The target is a MarR family winged helix-turn-helix transcriptional regulator from Lactobacillaceae.

Target sequence: MAEIRQIDGKLCFGIYNANKKFNRFYQHVLGNYGLTYPQYAVMLVLWKHTPITVRELGSYVDLDSGTLTPLLKRLQKNGWVIKSRSTKDERVVNINITDYAKKWNKKFMHMLISVLIFWV

Starting binder: SLLSDDDEDDATIALALTVAIKYYQVYLNIKFNLEFMGLENPETRRFARREAREARREARKYLRLYERLKRRKQ

A model of the two together, with the target as the first chain:
Amino acid sequence: MAEIRQIDGKLCFGIYNANKKFNRFYQHVLGNYGLTYPQYAVMLVLWKHTPITVRELGSYVDLDSGTLTPLLKRLQKNGWVIKSRSTKDERVVNINITDYAKKWNKKFMHMLISVLIFWV
Amino acid sequence: SLLSDDDEDDATIALALTVAIKYYQVYLNIKFNLEFMGLENPETRRFARREAREARREARKYLRLYERLKRRKQ
């Protein structure tokens, strides 16, 4: 009984460590592009749905403006997105992706496929 | 053979296989990124190769444990 429970604890920690290694790998890879995982998730939407308003983007990613605004500010600073005000209504902020971001669309879509195939 | 001891042994054996599978999934995921994504940063490629080797090593370790536990139950 005690020996079995000790090994069960080690095996549960093995699962925890495998998940941790998976997450650490992606944090490292995304970091070389100046992206966090939430920023990558936002870029996945933007690659498919630009141009898009900040309000529309918030609906896709289920994030409020308090969370989304600083995330977009960082993405703009790091050269991934462009924010612009509508010529028809300056209260509307449109989000586009940069030429740099367009370059990486296919590569990061393949990365998403690998996550979906190998982690669910 | 529905005693808790037999159930615990079956659960432990299944868990060992599960850990092996999870580490093997990490290995395959990294290998896919290396081979098809063309990681362009040399430091990132070295990191990825190291992480893949470690994941494969862990997967083999837990697969051997699974096989050992299965044999003992027989």

Structures and outcomes here are all computed, with each verdict on binding drawn from a model's score for the predicted interface, and nothing was measured.

The first trial made three changes to the binder: Y23F, F47L and E54D. In the starting design, Y23 on helix 1 lay against the target's A18. On helix 2, F47 covered the target's F25 and H28, and E54 formed a salt bridge with its K21. Grafting Y23F, F47L and E54D onto the incumbent was predicted to loosen its grip on the target, so the starting design stayed in place. The model could not settle the variant on the target with any confidence, which leaves no new contacts to read. Between them the changes removed a hydroxyl, an aromatic ring and some side-chain length, and the trial can't say which loss mattered.

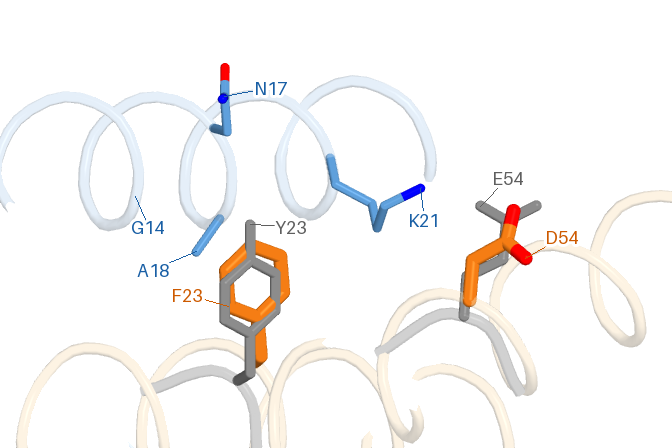
Close-up of Y23F and E54D, with the old side chains in gray, the new ones in orange and the target's G14, N17, A18 and K21 in blue. Here and below, any dashes link polar atoms that lie close in one sampled model; some don't hold up in repeat predictions, and the text doesn't count them.

The second trial was a single change, L15I, in the middle of helix 1. L15 nestled against the target's L11 and I15, a greasy contact. Following L15I, the binder was predicted to bind the target more weakly, and the incumbent was kept. No reliable pose came back. Leucine and isoleucine are equally oily and equal in size, so the likely culprit is shape: isoleucine branches closer to the backbone and may fill this spot less well.

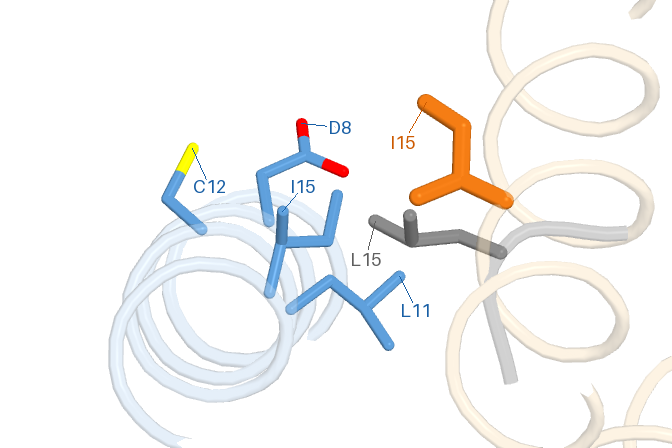
Close-up of L15I beside the target's D8, L11, C12 and I15.

Next came M37I, G38A and E54D together. M37, near the end of helix 1, rested on the target's K107, H110 and M111. G38, in the loop that follows, only brushed K107, and E54 held its salt bridge with K21. The binder carrying M37I, G38A and E54D was predicted to underperform the incumbent in binding the target, and it was dropped. Its placement was too uncertain to give contacts. Isoleucine is shorter than methionine and may reach less of the target, but with three changes at once that remains a guess.

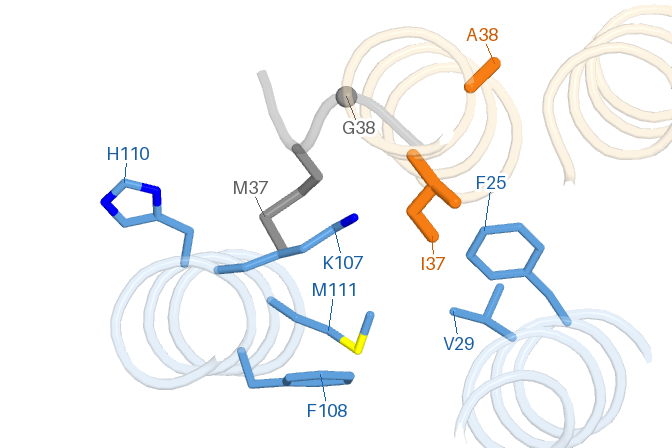
Close-up of M37I and G38A, with the variant laid onto the earlier design's pose, near the target's F25, V29, K107, F108, H110 and M111.

The fourth trial tested T18I on helix 1, where T18 made only slight contact with the target's I15. So, the T18I variant versus the incumbent: the two were predicted to bind about the same, and the incumbent stayed. I18 found no lasting contact of its own. Around the target's F118 the contacts reshuffled, with K22 and V26 of the binder gaining touches there while L28, N29 and F32 lost theirs. An oily side chain that meets nothing oily has little to offer, which may be why the change did so little.

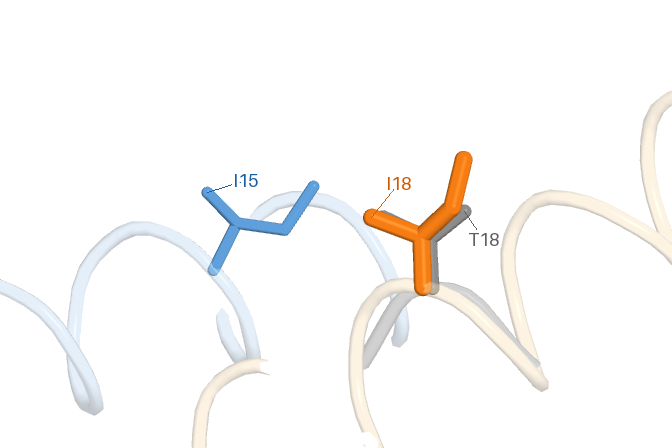
Close-up of T18I and the target's I15.

Then I30P, again on helix 1. I30 pressed against the target's F25. I30P appeared, in the prediction, to impair binding to the target, and the incumbent was kept. The variant had no dependable pose. Proline is a poor fit inside a helix, so this change probably disturbed the helix as well as removing an oily side chain from F25.

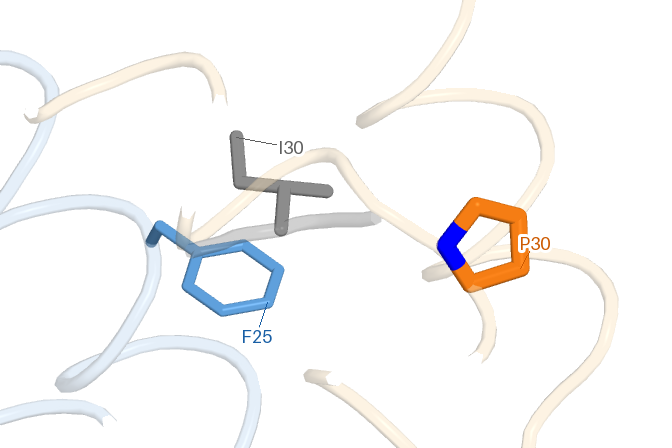
Close-up of I30P, with the variant laid onto the earlier design's pose, near the target's F25.

The sixth trial combined E40R, E54K and L65E. E40, in the loop, had a faint contact with the target's K107. E54 was in its salt bridge with K21, and L65 on helix 2 grazed L11. If the binder undergoes E40R, E54K and L65E, its complex with the target is predicted to form less readily, so the incumbent held. No trustworthy contacts emerged. Charge offers a plausible reason, since two of the changes put a positive side chain where a negative one had faced a target lysine, though the trial doesn't separate them from L65E.

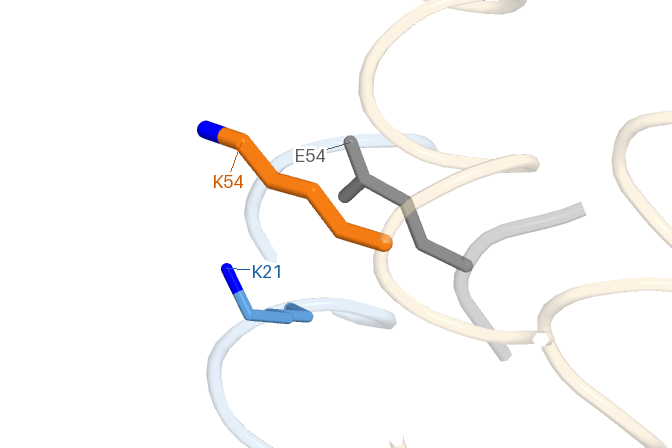
Close-up of E54K facing the target's K21.

Another three changes followed, all on helix 1: T12N, N29I and M37Y. T12 touched the target's I7 and hydrogen-bonded to D8. N29 was busier, packed among F22, Y26 and F118 with hydrogen bonds to Y26 and to the backbone of S114. M37 sat on K107, H110 and M111. Grafting T12N, N29I and M37Y onto the incumbent was predicted to loosen its grip on the target, and the set was discarded. The pose was unreliable. Isoleucine cannot make the side-chain hydrogen bonds that N29 made, which may have contributed, but the other two changes can't be cleared.

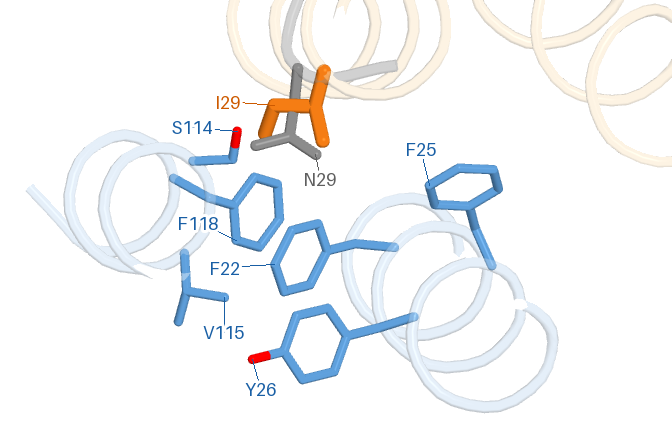
Close-up of N29I among the target's F22, F25, Y26, S114, V115 and F118.

Trial eight brought in bulk with L15W, E51F and L65F. L15 was packed against the target's L11 and I15, E51 on helix 2 made salt bridges with K21 and R24, and L65 lightly touched L11. Following L15W, E51F and L65F, the binder was predicted to bind the target more weakly, and the incumbent remained. The model again gave no firm placement. Phenylalanine has no charge to pair with K21 and R24, and that is one likely cost among three changes that were never separated.

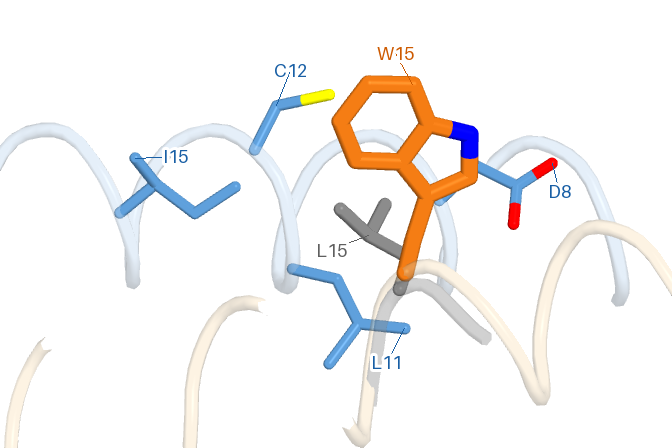
Close-up of L15W, with the variant laid onto the earlier design's pose, near the target's D8, L11, C12 and I15.

The ninth trial changed L15R, A16R and K22Q. L15 met the target's L11 and I15, A16 beside it also met L11, and K22 lay along W119. The binder carrying L15R, A16R and K22Q was predicted to underperform the incumbent in binding the target, so it went no further. No confident contacts could be drawn. Two arginines would place positive charge against an oily patch, a poor match on general grounds, though K22Q may have played a part too.

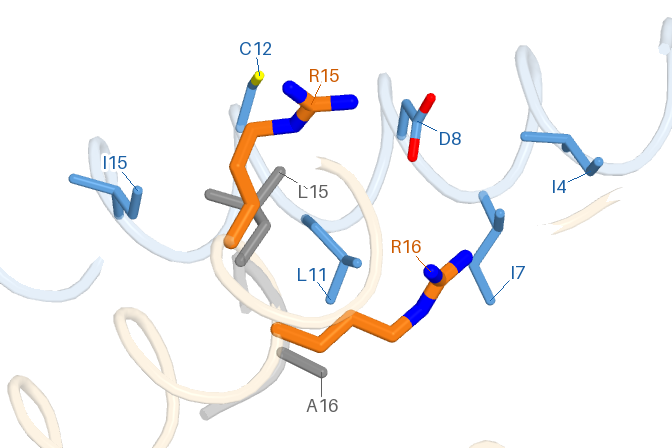
Close-up of L15R and A16R, with the variant laid onto the earlier design's pose, near the target's I4, I7, D8, L11, C12 and I15.

F47L then returned, this time alone. F47 on helix 2 covered the target's F25 and H28. So, the F47L variant versus the incumbent: the variant was predicted to bind weaker, and the incumbent stayed. The pose was lost here as well. Because nothing else changed, the drop belongs to this position. Leucine is oily but has no ring, and a flat aromatic face seems to suit the neighboring F25 and H28 better.

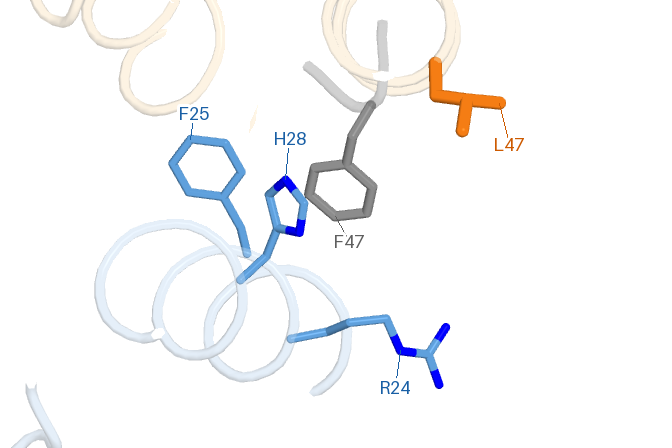
Close-up of F47L next to the target's R24, F25 and H28.

The eleventh trial moved to the start of helix 1 with D5T, where D5 had a marginal contact with the target's M1. D5T appeared, in the prediction, to have next to no effect on binding to the target, and the incumbent was kept. T5 touched M1 just as lightly. Swapping a charged side chain for a neutral one probably costs little at an edge where so little is touched.

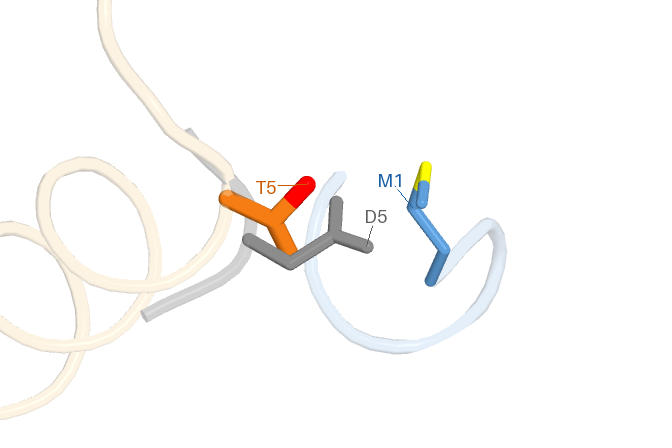
Close-up of D5T and the target's M1.

N29S came next. N29 packed against the target's F22, Y26 and F118 and hydrogen-bonded to Y26 and to the backbone of S114. If the binder undergoes N29S, its complex with the target is predicted to form more readily, and the variant became the new incumbent. S29 kept the hydrogen bond to the S114 backbone and its packing on Y26, but let go of F22 and F118. K22 and V26 of the binder moved onto F118 instead, while L28 and F32 came off it. A smaller polar side chain may leave room for those neighbors while keeping one key hydrogen bond.

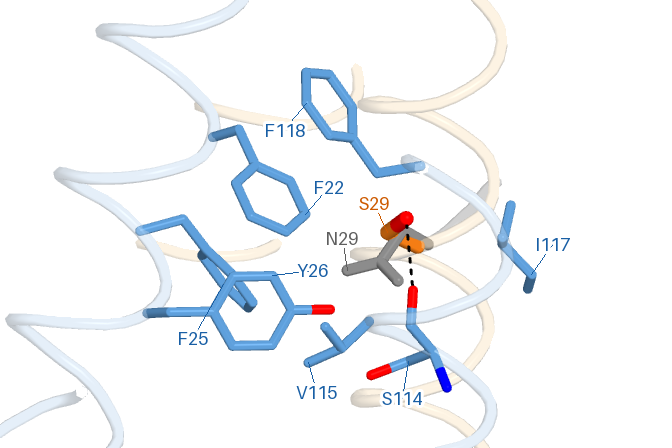
Close-up of N29S among the target's F22, F25, Y26, S114, V115, I117 and F118.

On that new base, the thirteenth trial made M37F. M37 packed on the target's K107, H110 and M111, and its backbone hydrogen-bonded to K107. Grafting M37F onto the incumbent was predicted to improve its grip on the target, and the change was carried forward. F37 stayed on K107 and M111, gave up H110, and picked up Y33 and F108. The binder's L39 also came to rest on V29. The likely gain is aromatic: a ring now sits with two aromatic target residues that methionine had not reached.

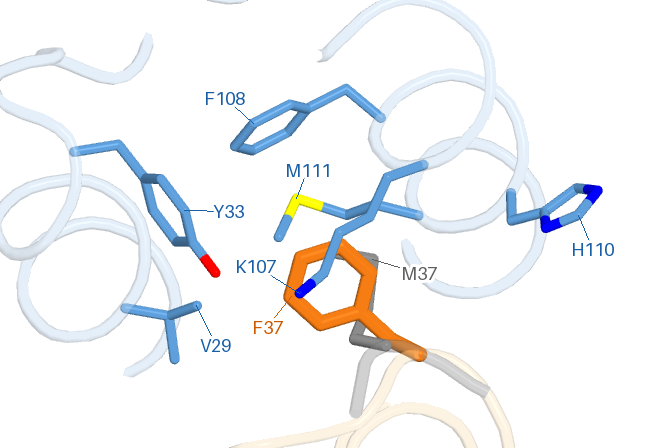
Close-up of M37F near the target's V29, Y33, K107, F108, H110 and M111.

E8Q followed, near the start of helix 1, where E8 had a light contact with the target's R5. Following E8Q, the binder was predicted to bind the target about as strongly as before, and the incumbent stayed. Q8 touched R5 just as lightly. The lost negative charge might have been missed beside an arginine, but the contact was probably too slight for it to count.

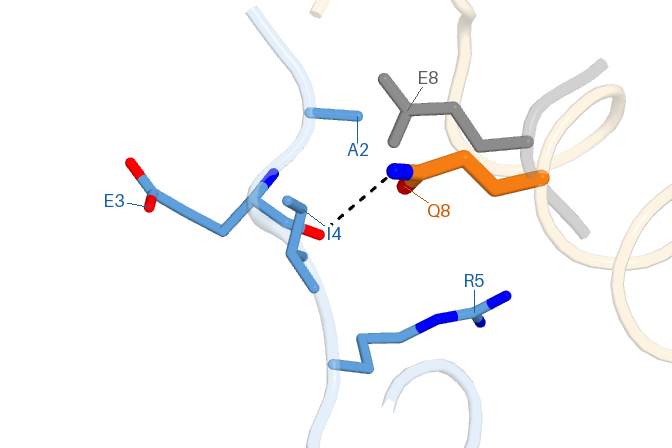
Close-up of E8Q near the target's A2, E3, I4 and R5.

The fifteenth trial was K22H. In the incumbent, K22 packed on the target's F118 and hydrogen-bonded to its backbone. The binder carrying K22H was predicted to underperform the incumbent in binding the target, so K22 was retained. H22 still packed on F118 but no longer made the hydrogen bond, while F32 of the binder gained a contact with I117. The missing hydrogen bond is the likeliest reason, as histidine is shorter than lysine and usually carries less positive charge.

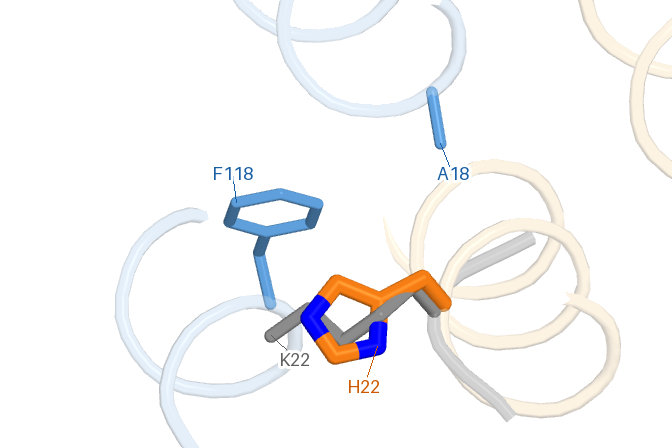
Close-up of K22H beside the target's A18 and F118.

Three changes on helix 1 came next: E8Q, T12S and N33M. E8 still only skimmed the target's R5. T12 packed on I7 and hydrogen-bonded to D8, and N33 packed on F25 with hydrogen bonds to Y26 and S114. So, the E8Q, T12S and N33M variant versus the incumbent: the variant was predicted to bind tighter, and all three changes were carried forward. Q8 was as peripheral as before. S12 kept its bond to D8 but lost I7. M33 traded its hydrogen bonds for packing on F25, Y26, M111 and S114. Elsewhere T18 reached I15, F32 reached I117 and F37 reached V29, while S29 came away from Y26. The wider oily contact at M33 is a plausible source of the gain, but the trial doesn't isolate it.

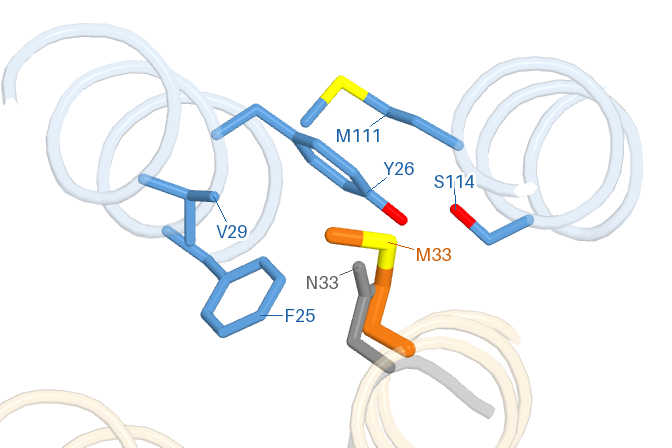
Close-up of N33M among the target's F25, Y26, V29, M111 and S114.

Trial seventeen paired two helix 1 changes, V19A and Y23W, with N41D in the loop. V19 packed on the target's G14 and I15, Y23 on N17 and A18, and N41 touched nothing steadily. Together, V19A, Y23W and N41D appeared, in the prediction, to have almost no effect on binding to the target, and the incumbent was kept. A19 shrank to a faint touch on L11 and I15. W23 added K21 and a hydrogen bond to the backbone of G14, and D41 stayed clear of the target. A smaller side chain at one site and a larger one at the other may have balanced out.

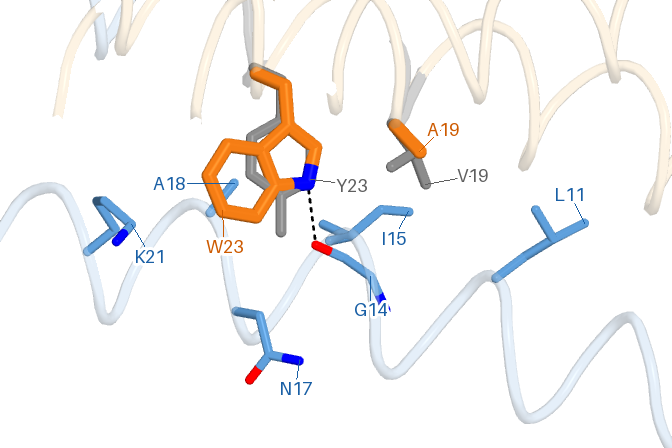
Close-up of Y23W and V19A near the target's L11, G14, I15, N17, A18 and K21.

The next trial altered three phenylalanines: F36Y, F37L and F47L. F36 made slight contact with the target's H110. F37 packed on V29, Y33, K107, F108 and M111, with a backbone hydrogen bond to K107, and F47 covered R24, F25 and H28. If the binder undergoes F36Y, F37L and F47L, its complex with the target is predicted to form far less readily, and the incumbent was kept. The pose fell apart. Two aromatic rings were lost from well-packed sites, and F47L had already been costly alone, but the share owed to each change is unknown.

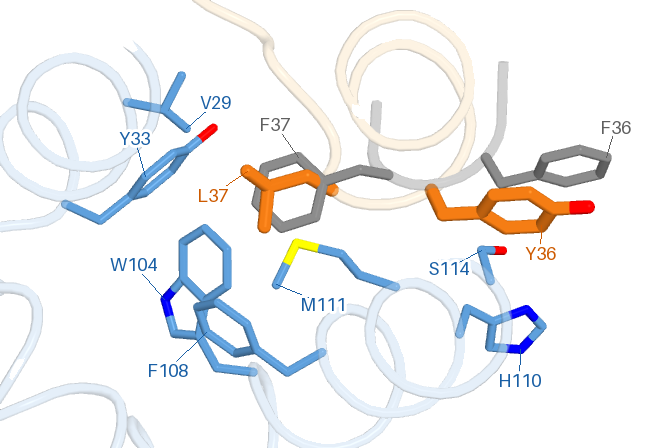
Close-up of F37L and F36Y near the target's V29, Y33, W104, F108, H110, M111 and S114.

Last came F32S on helix 1, with L39F and E40D in the loop. F32 packed on the target's H110, I113, S114 and I117, L39 on V29, and E40 just reached K107. Grafting F32S, L39F and E40D onto the incumbent was predicted to improve its grip on the target, and all three changes were kept. S32 gave up most of that packing for a hydrogen bond to S114. F39 stayed on V29, and D40 lost its slight contact. Y23 gained a hydrogen bond to the backbone of A18, and S29 gained one to Y26 along with packing on I117, while the backbone hydrogen bonds from F37 and G38 to K107 disappeared. The new polar contacts may outweigh the lost oily ones, but no single change can take the credit.

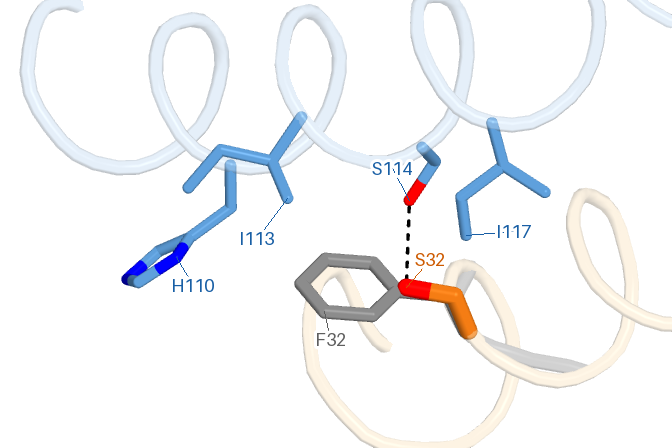
Close-up of F32S beside the target's H110, I113, S114 and I117.

That last variant is the overall best, predicted to bind far better than the starting design, with a confidently modelled interface. It carries E8Q, T12S, N29S, F32S, N33M, M37F, L39F and E40D.

Final binder: SLLSDDDQDDASIALALTVAIKYYQVYLSIKSMLEFFGFDNPETRRFARREAREARREARKYLRLYERLKRRKQ

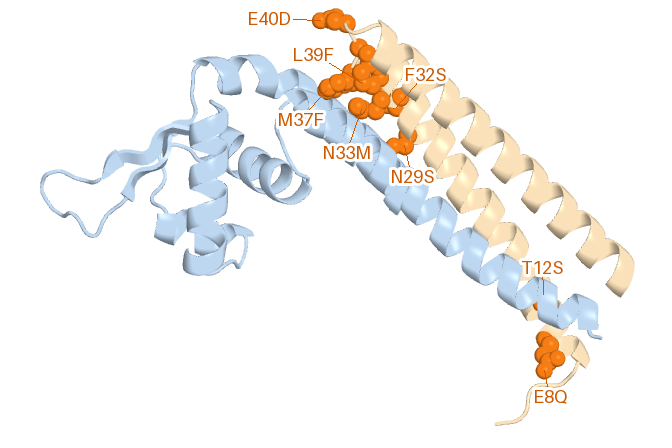
The whole final complex, with the target in pale blue, the binder in pale orange and the side chains that differ from the start shown as orange spheres.

What the predictions favor for this target is a long helix 1 that carries most of the interface, braced by helix 2. Toward the start of helix 1, position 15 wants leucine against the target's L11 and I15. Isoleucine alone was worse there, and tryptophan and arginine appeared only in losing sets. Position 30 should stay oily against F25, and proline should be kept out of it.

Further along, small polar side chains do well close to S114. Serine at 29 helped by itself, while serine at 32 came in with a winning set. Lysine at 22 is worth keeping for its hydrogen bond to the F118 backbone, since histidine lost both that bond and predicted strength. Methionine at 33 looks promising over F25, Y26 and M111, though it was never tested alone.

Aromatic rings suit two places. Phenylalanine at 37, near Y33 and F108, beat methionine directly, and phenylalanine at 47 beat leucine over F25 and H28. On helix 2, the glutamates at 51 and 54 pair with the positive K21. Every set that replaced either one did worse, so keeping them is the cautious choice, although neither was isolated.

The edges are forgiving: changes at positions 5 and 8 made almost no difference alone, and neither did T18I. The things to avoid are positive charge set against the target's oily patch or its lysines, the loss of a well-packed ring, and the loss of a hydrogen bond with nothing to replace it.